The target was a response regulatory domain-containing protein from an Acidobacteriota bacterium.

Target sequence: MTETIAILVLDQDDPLTAKRVTEAIDEYQSVVIPCSSPEAILSTIQHKTVDVVILNLQQPFEKAFRLLSAIKATATQAEVIFVSRFDDETLWIWMEAIQRGAYEFLPKPLDLRELKRILIEVTEHHHPLKLRKLPPAPETSRRPPPGGGQSSFSQFRRF

Starting nanobody, numbered sequentially along the chain: QVQLQESGGGLVQAGGSLRLSCAASGSISGIKLTGWYRQAPGKQRELLASILNTGRRRYADSVKDRFTISRDNAKNTVYLQINSLKPEDTAVYYCNSLVEESGSSLQQYWGQGTQVTVSS

Predicted complex (target, then binder):
Amino acid sequence: MTETIAILVLDQDDPLTAKRVTEAIDEYQSVVIPCSSPEAILSTIQHKTVDVVILNLQQPFEKAFRLLSAIKATATQAEVIFVSRFDDETLWIWMEAIQRGAYEFLPKPLDLRELKRILIEVTEHHHPLKLRKLPPAPETSRRPPPGGGQSSFSQFRRF
Amino acid sequence: QVQLQESGGGLVQAGGSLRLSCAASGSISGIKLTGWYRQAPGKQRELLASILNTGRRRYADSVKDRFTISRDNAKNTVYLQINSLKPEDTAVYYCNSLVEESGSSLQQYWGQGTQVTVSS
């Protein structure tokens, strides 16, 4: 009953990130919570089980990595996904983020198919029962075919 | 689509050396950065070294005196030379490439890993 995918989003550079995350996972029971600060992230994970935290990776990068460390220390089952603009300098930081315990990173502009794939992959790894699809929303005049399915693992697991 | 294949691991005595290879195949023109990681049982994965498509290299402080990353563009292969091996270097070693695909999408690809075991 309470099999809800809980996702926090902190992206002060792009107000649409939380909307894109919501669109990517809208076939599943989910709650996407936009947060305005690192403190809001940390307060929320103290009181709510969170599956994914999506963070915009921007300078100063050390502040982002301190937040990552704090999340992993507080909510060991929550996975962190960084998003950032593509830049040659950010390539080094993306590999460093993986070493520091980030699950993945995605370049902006966010590709909804990749975002969905990664969110399903994380959820399947940790909480596969949350991947039950919602019934299609009632329609006023149209019948969209529901798509989708379970994404399979295609890359290494993080152990 | 990029496939990465590691090789060169094995059993080696302390003080020895190995050269690990990460051969890339598939749509390799989009590769921007390749790195080597390792992970020992019960430990977090550790980034060791990375090399940009332009050739610039970076190393973790813990290994910079003993490890060297290099690239052979003709073979599309990235190497990690690991010298003065210690039992603490025992781990599965992985390569990872960051690849720009169409639409400015950036994708990670991992190899399967190669075991390095260092005996005393």

All structures and outcomes were computed rather than measured, with each mutation's effect inferred from the predicted interface.

L33I+R57A was predicted to bind better than the starting nanobody, which could not be placed reliably on the target. In the mutant, I33 of CDR1 rested against the target's helical residues L91, W92 and M95, while A57 of CDR2 only grazed W92. Isoleucine plausibly suited this hydrophobic patch, although either mutation could have produced the gain. This mutant became the current lead.

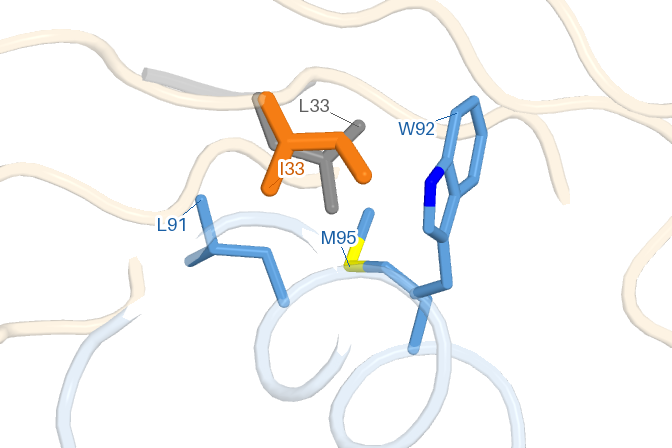
L33I beside target L91, W92 and M95, with the old side chain gray, the new one orange and target residues blue. Throughout, dashed lines are the polar contacts of just the one model drawn; some don't hold up in repeat predictions, and the text doesn't count them.

Q108P, in CDR3, came out far behind in the prediction and was dropped. The glutamine had lain against target I98, and with proline no dependable binding pose remained. Proline restricts the backbone and lacks an amide hydrogen, so it may have distorted this end of the loop.

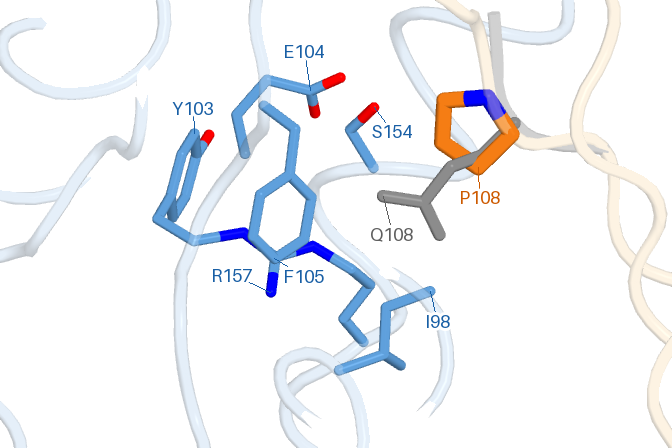
Q108P laid onto the earlier pose, with target I98, Y103, E104 and F105.

With Q107R, predicted affinity was higher, and the mutation was kept. This CDR3 glutamine had hydrogen-bonded to target E114, whereas the arginine lay against target R117, bringing two positive charges together. These contacts did not explain the gain, though nearby acidic residues on the target may have offset the repulsion.

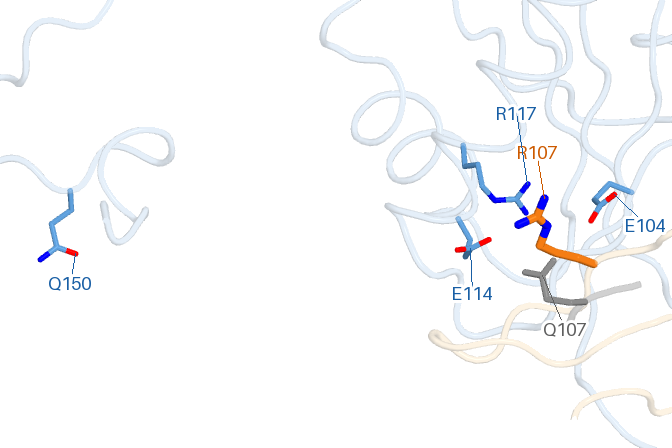
Q107R with target E104, E114, R117 and Q150.

I33L+L106Y was predicted to be severely damaging and was discarded. In the current lead, I33 met target L91, W92 and M95, and L106 of CDR3 met target F86 and F105; the mutant had no reliable placement. Restoring leucine may have spoiled the fit at 33, or tyrosine may have been too bulky at 106, but the effects could not be separated.

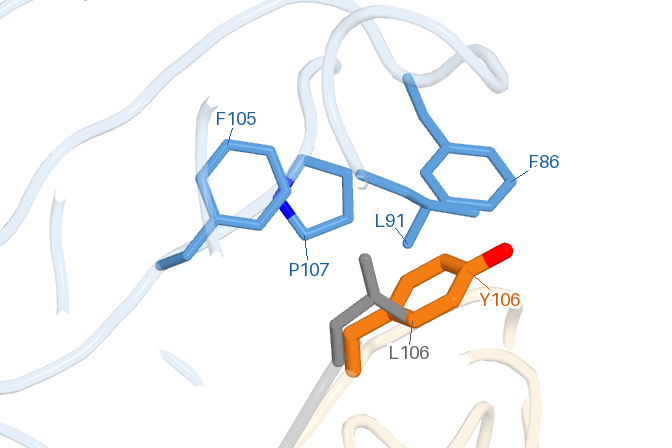
L106Y laid onto the earlier pose, with target F86, L91, F105 and P107.

S104Y+L106I, both in CDR3, came out ahead in the prediction and became the current lead. S104 had only brushed target P107, whereas the larger tyrosine rested on target D111. At 106, isoleucine kept the contact with target F86 and exchanged F105 for W94 and P107. Together, the new contacts apparently outweighed a lost hydrogen bond from binder R45 to the backbone of target I98.

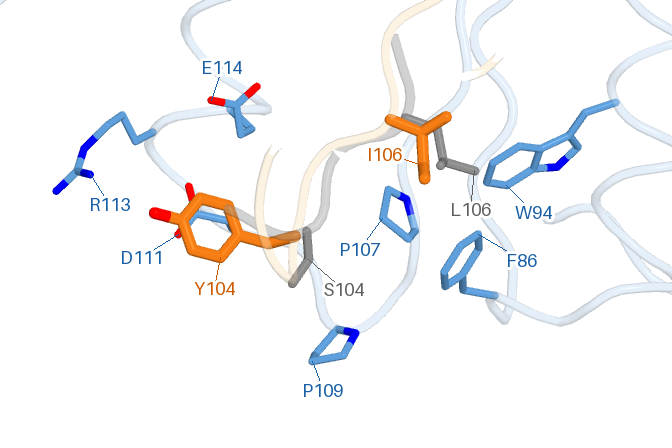
S104Y+L106I in the new pose, with target F86, W94, P107 and D111.

E100R was predicted to be tolerated, with no clear gain, so the current lead stood. Both side chains at this CDR3 position lay against target F86. Since reversing the charge mattered little, the contact probably relied on the aliphatic stem that both residues have.

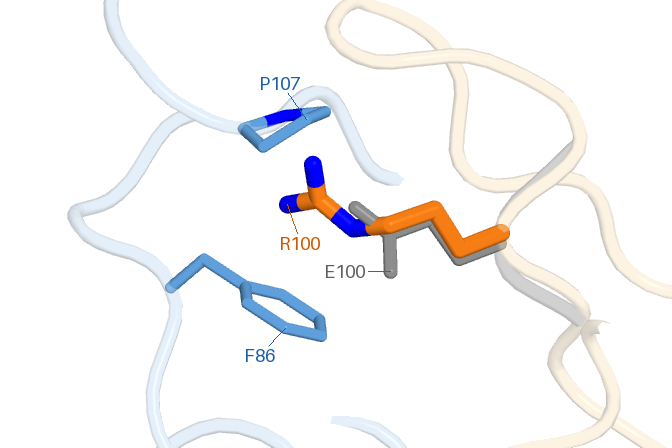
E100R with target F86 and P107.

Predicted affinity was lower for Q108G, which was set aside. Glycine gave up the contact with target I98 and the pose shifted, separating binder Y37, R45 and L47 from target I98, F159 and Q99, respectively. Taken with the proline result, this suggested that glutamine helped hold CDR3 and the neighboring framework in position.

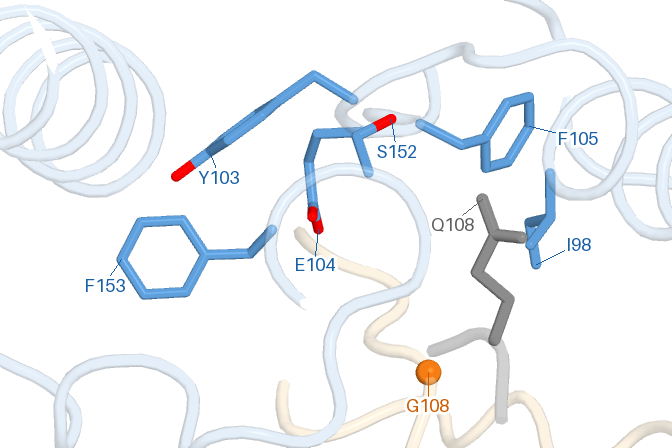
Q108G with target I98, Y103, E104 and F105.

S50M+R58M was predicted to bind far worse and was not kept. Both original CDR2 residues had contacted target W92, and the mutant lacked a trustworthy pose. Methionine might have crowded the tryptophan at 50 or removed a useful charge at 58; neither mutation was tested alone.

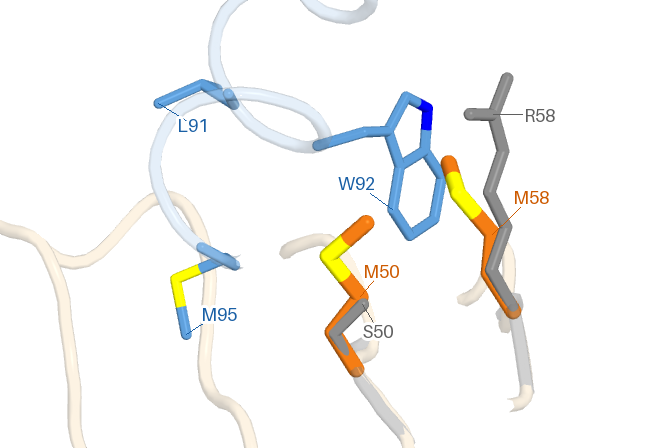
S50M+R58M laid onto the earlier pose, with target L91, W92 and M95.

L52F+S105R fell far behind the current lead in the prediction and was rejected. In CDR2, phenylalanine retained leucine's contacts with target D88, L91 and W92. In CDR3, R105 stayed against target E114 and added a salt bridge to it. Binder R45 regained its hydrogen bond to the backbone of target I98, while binder Y104 lost target D111. This mixed exchange did not readily explain so large a drop.

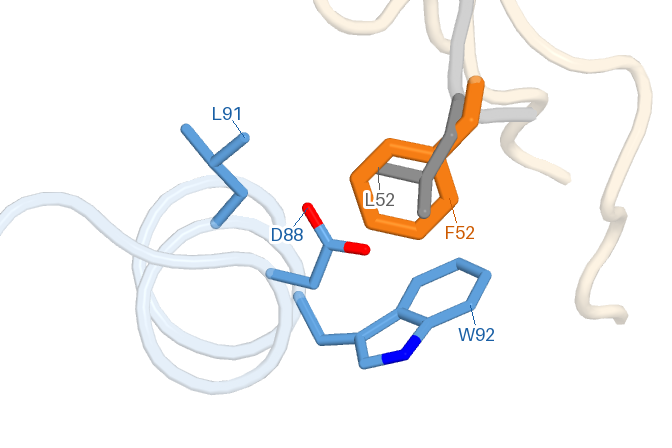
L52F from the double mutant, with target D88, L91 and W92.

L52F alone was predicted to bind worse, so leucine stayed. The target partners were again D88, L91 and W92, suggesting that the larger, rigid ring fitted the same site less well. The loss was smaller than for the double mutant, implying that S105R had added harm in that setting despite its salt bridge.

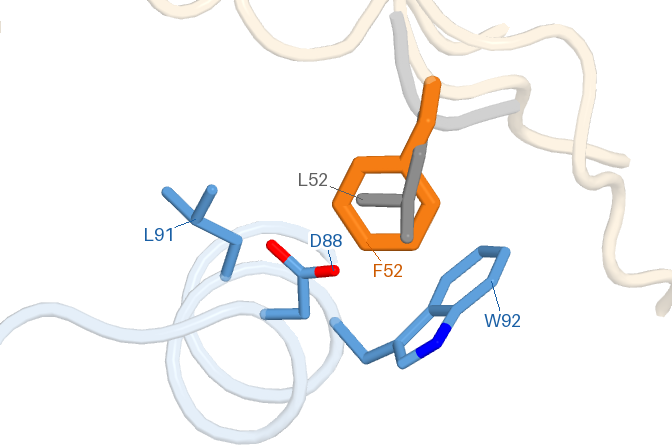
L52F alone, with target D88, L91 and W92.

For L98K+E100I, both in CDR3, predicted affinity was much lower, and neither mutation was retained. L98 had sat against target W94 and M95, and E100 against target F86, but the mutant could not be positioned with confidence. Placing a charged lysine against hydrophobic residues was a likely cause, although a cost from the branched isoleucine could not be excluded.

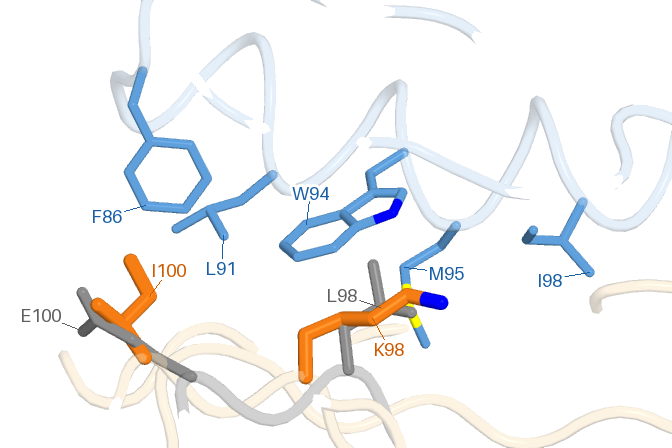
L98K+E100I with target F86, L91, W94, M95 and I98.

N96D, at the base of CDR3, was predicted to be strongly damaging and was dropped. Asparagine had lightly touched target M95 and I98. Aspartate settled against M95, but the binder's framework residue Y37 lost its hydrogen bond to the M95 backbone and its contacts with target I98 and Q99. Because the two side chains are similar in size, the new negative charge probably disturbed this part of the interface.

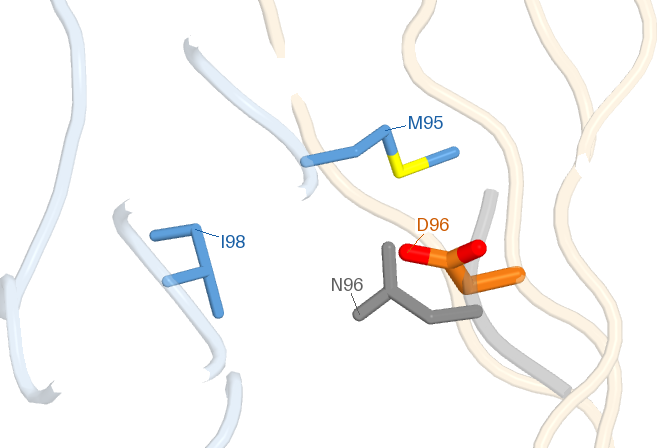
N96D with target M95 and I98.

G103P was predicted to be advantageous and joined the current lead. Glycine had made no consistent target contact, and proline only skimmed target P107. Binder R45 also lost its contact with target F159, and binder R107 lost a salt bridge it had by then formed with target E114. The contacts did not account for the gain; proline may have stiffened CDR3 in a shape suited to binding.

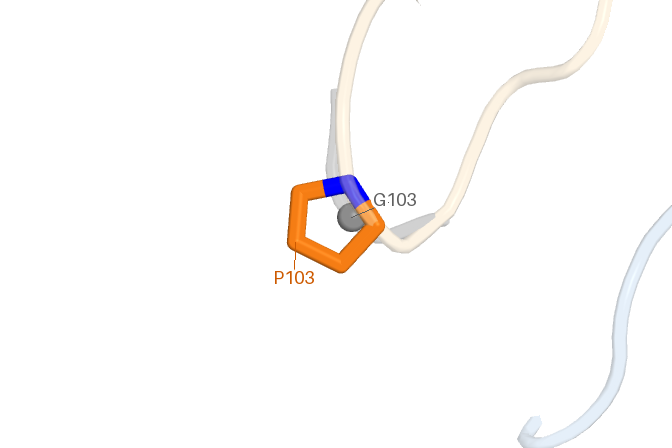
G103P, with no target residue near enough to be drawn.

R56W+R58L, in CDR2, came out behind in the prediction and was discarded. R56 had only grazed target D88 and W92, and tryptophan made fuller contact with W92. L58 also touched W92 but could not keep arginine's salt bridge to target E89, and binder L52 lost target D88. The added hydrophobic contact seemingly failed to repay these losses.

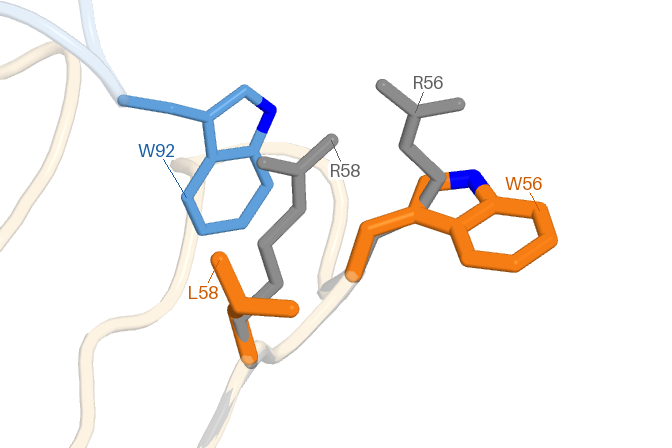
R56W+R58L in the new pose, with target W92.

R56F left predicted affinity about the same and was not adopted. Phenylalanine lost the faint contact with target D88 and remained at the edge of target W92. Tolerance of an aromatic residue here pointed toward R58L as the trouble in the previous mutant, without proving it.

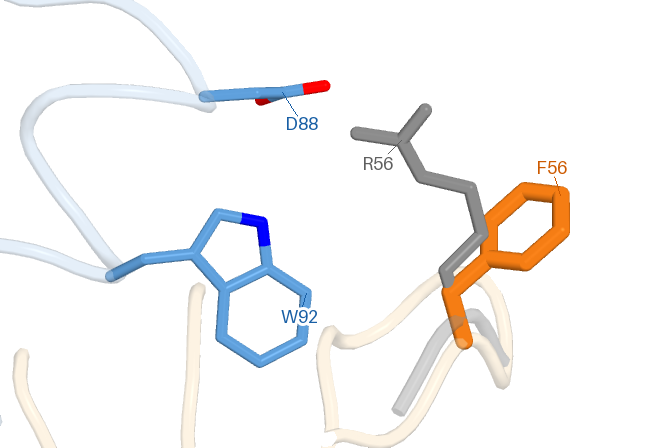
R56F with target D88 and W92.

I33N was predicted to bind worse, so isoleucine was retained. Asparagine kept target L91 and M95 and hydrogen-bonded to the L91 backbone, but lost W92. Elsewhere, binder R45 gained a hydrogen bond to the backbone of target I98, binder L47 reached target E96, and binder R56 formed a salt bridge with target E89. Nonpolar coverage of the patch around W92 appeared to matter more than these additions.

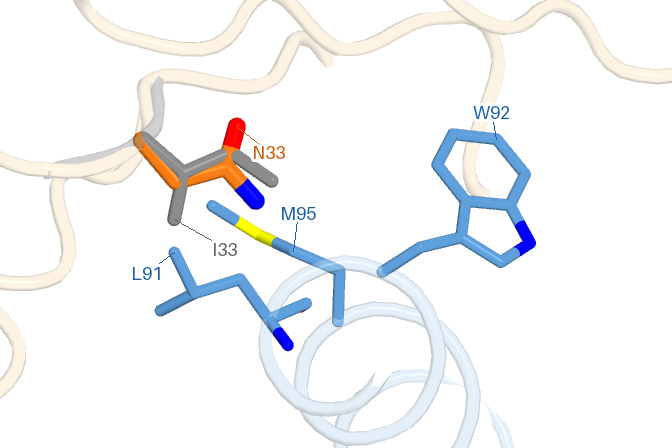
I33N in the new pose, with target L91, W92 and M95.

The best design carried L33I+R57A+G103P+S104Y+L106I+Q107R. It had a confidently modelled interface and was predicted to bind far better than the starting nanobody.

Final sequence: QVQLQESGGGLVQAGGSLRLSCAASGSISGIKITGWYRQAPGKQRELLASILNTGRARYADSVKDRFTISRDNAKNTVYLQINSLKPEDTAVYYCNSLVEESPYSIRQYWGQGTQVTVSS

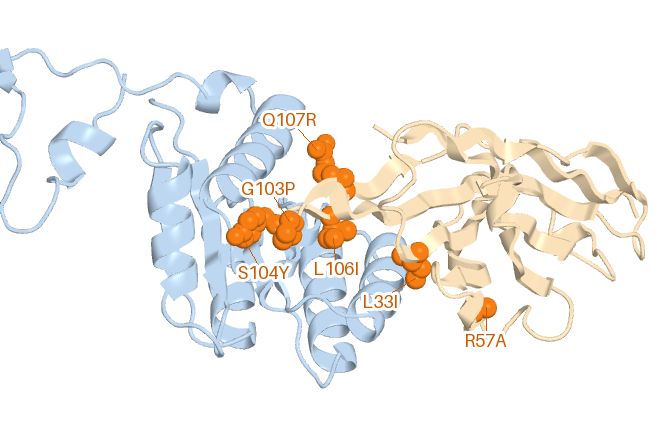
The final complex, with the target pale blue, the binder pale orange and side chains that differ from the start as orange spheres.

Overall, the predictions favored aliphatic side chains over the target's hydrophobic surface of F86, L91, W92, W94 and M95, supplied by binder I33, L52, L98 and I106. Beside target W92, the favored design kept a small serine at 50 and an arginine at 58 that paired with target E89. Binder framework residues Y37, L47 and W110 together covered target M95, I98 and Q99, apparently supported by neutral N96 and by Q108, which hydrogen-bonded to the backbone of target Y103. In CDR3, the predictions also favored proline at 103, arginine at 107 and, alongside I106, tyrosine at 104. Positions 56 and 100 each tolerated a very different side chain.

The predictions argued against a polar residue at 33, an aromatic ring at 52, a negative charge at 96, and glycine or proline at 108. Less certainly, because they came in pairs, they disfavored lysine at 98, arginine at 105, extra bulk at 50 or 106, and loss of R58. New hydrogen bonds and salt bridges did not rescue mutants that appeared to fit the hydrophobic surface less well.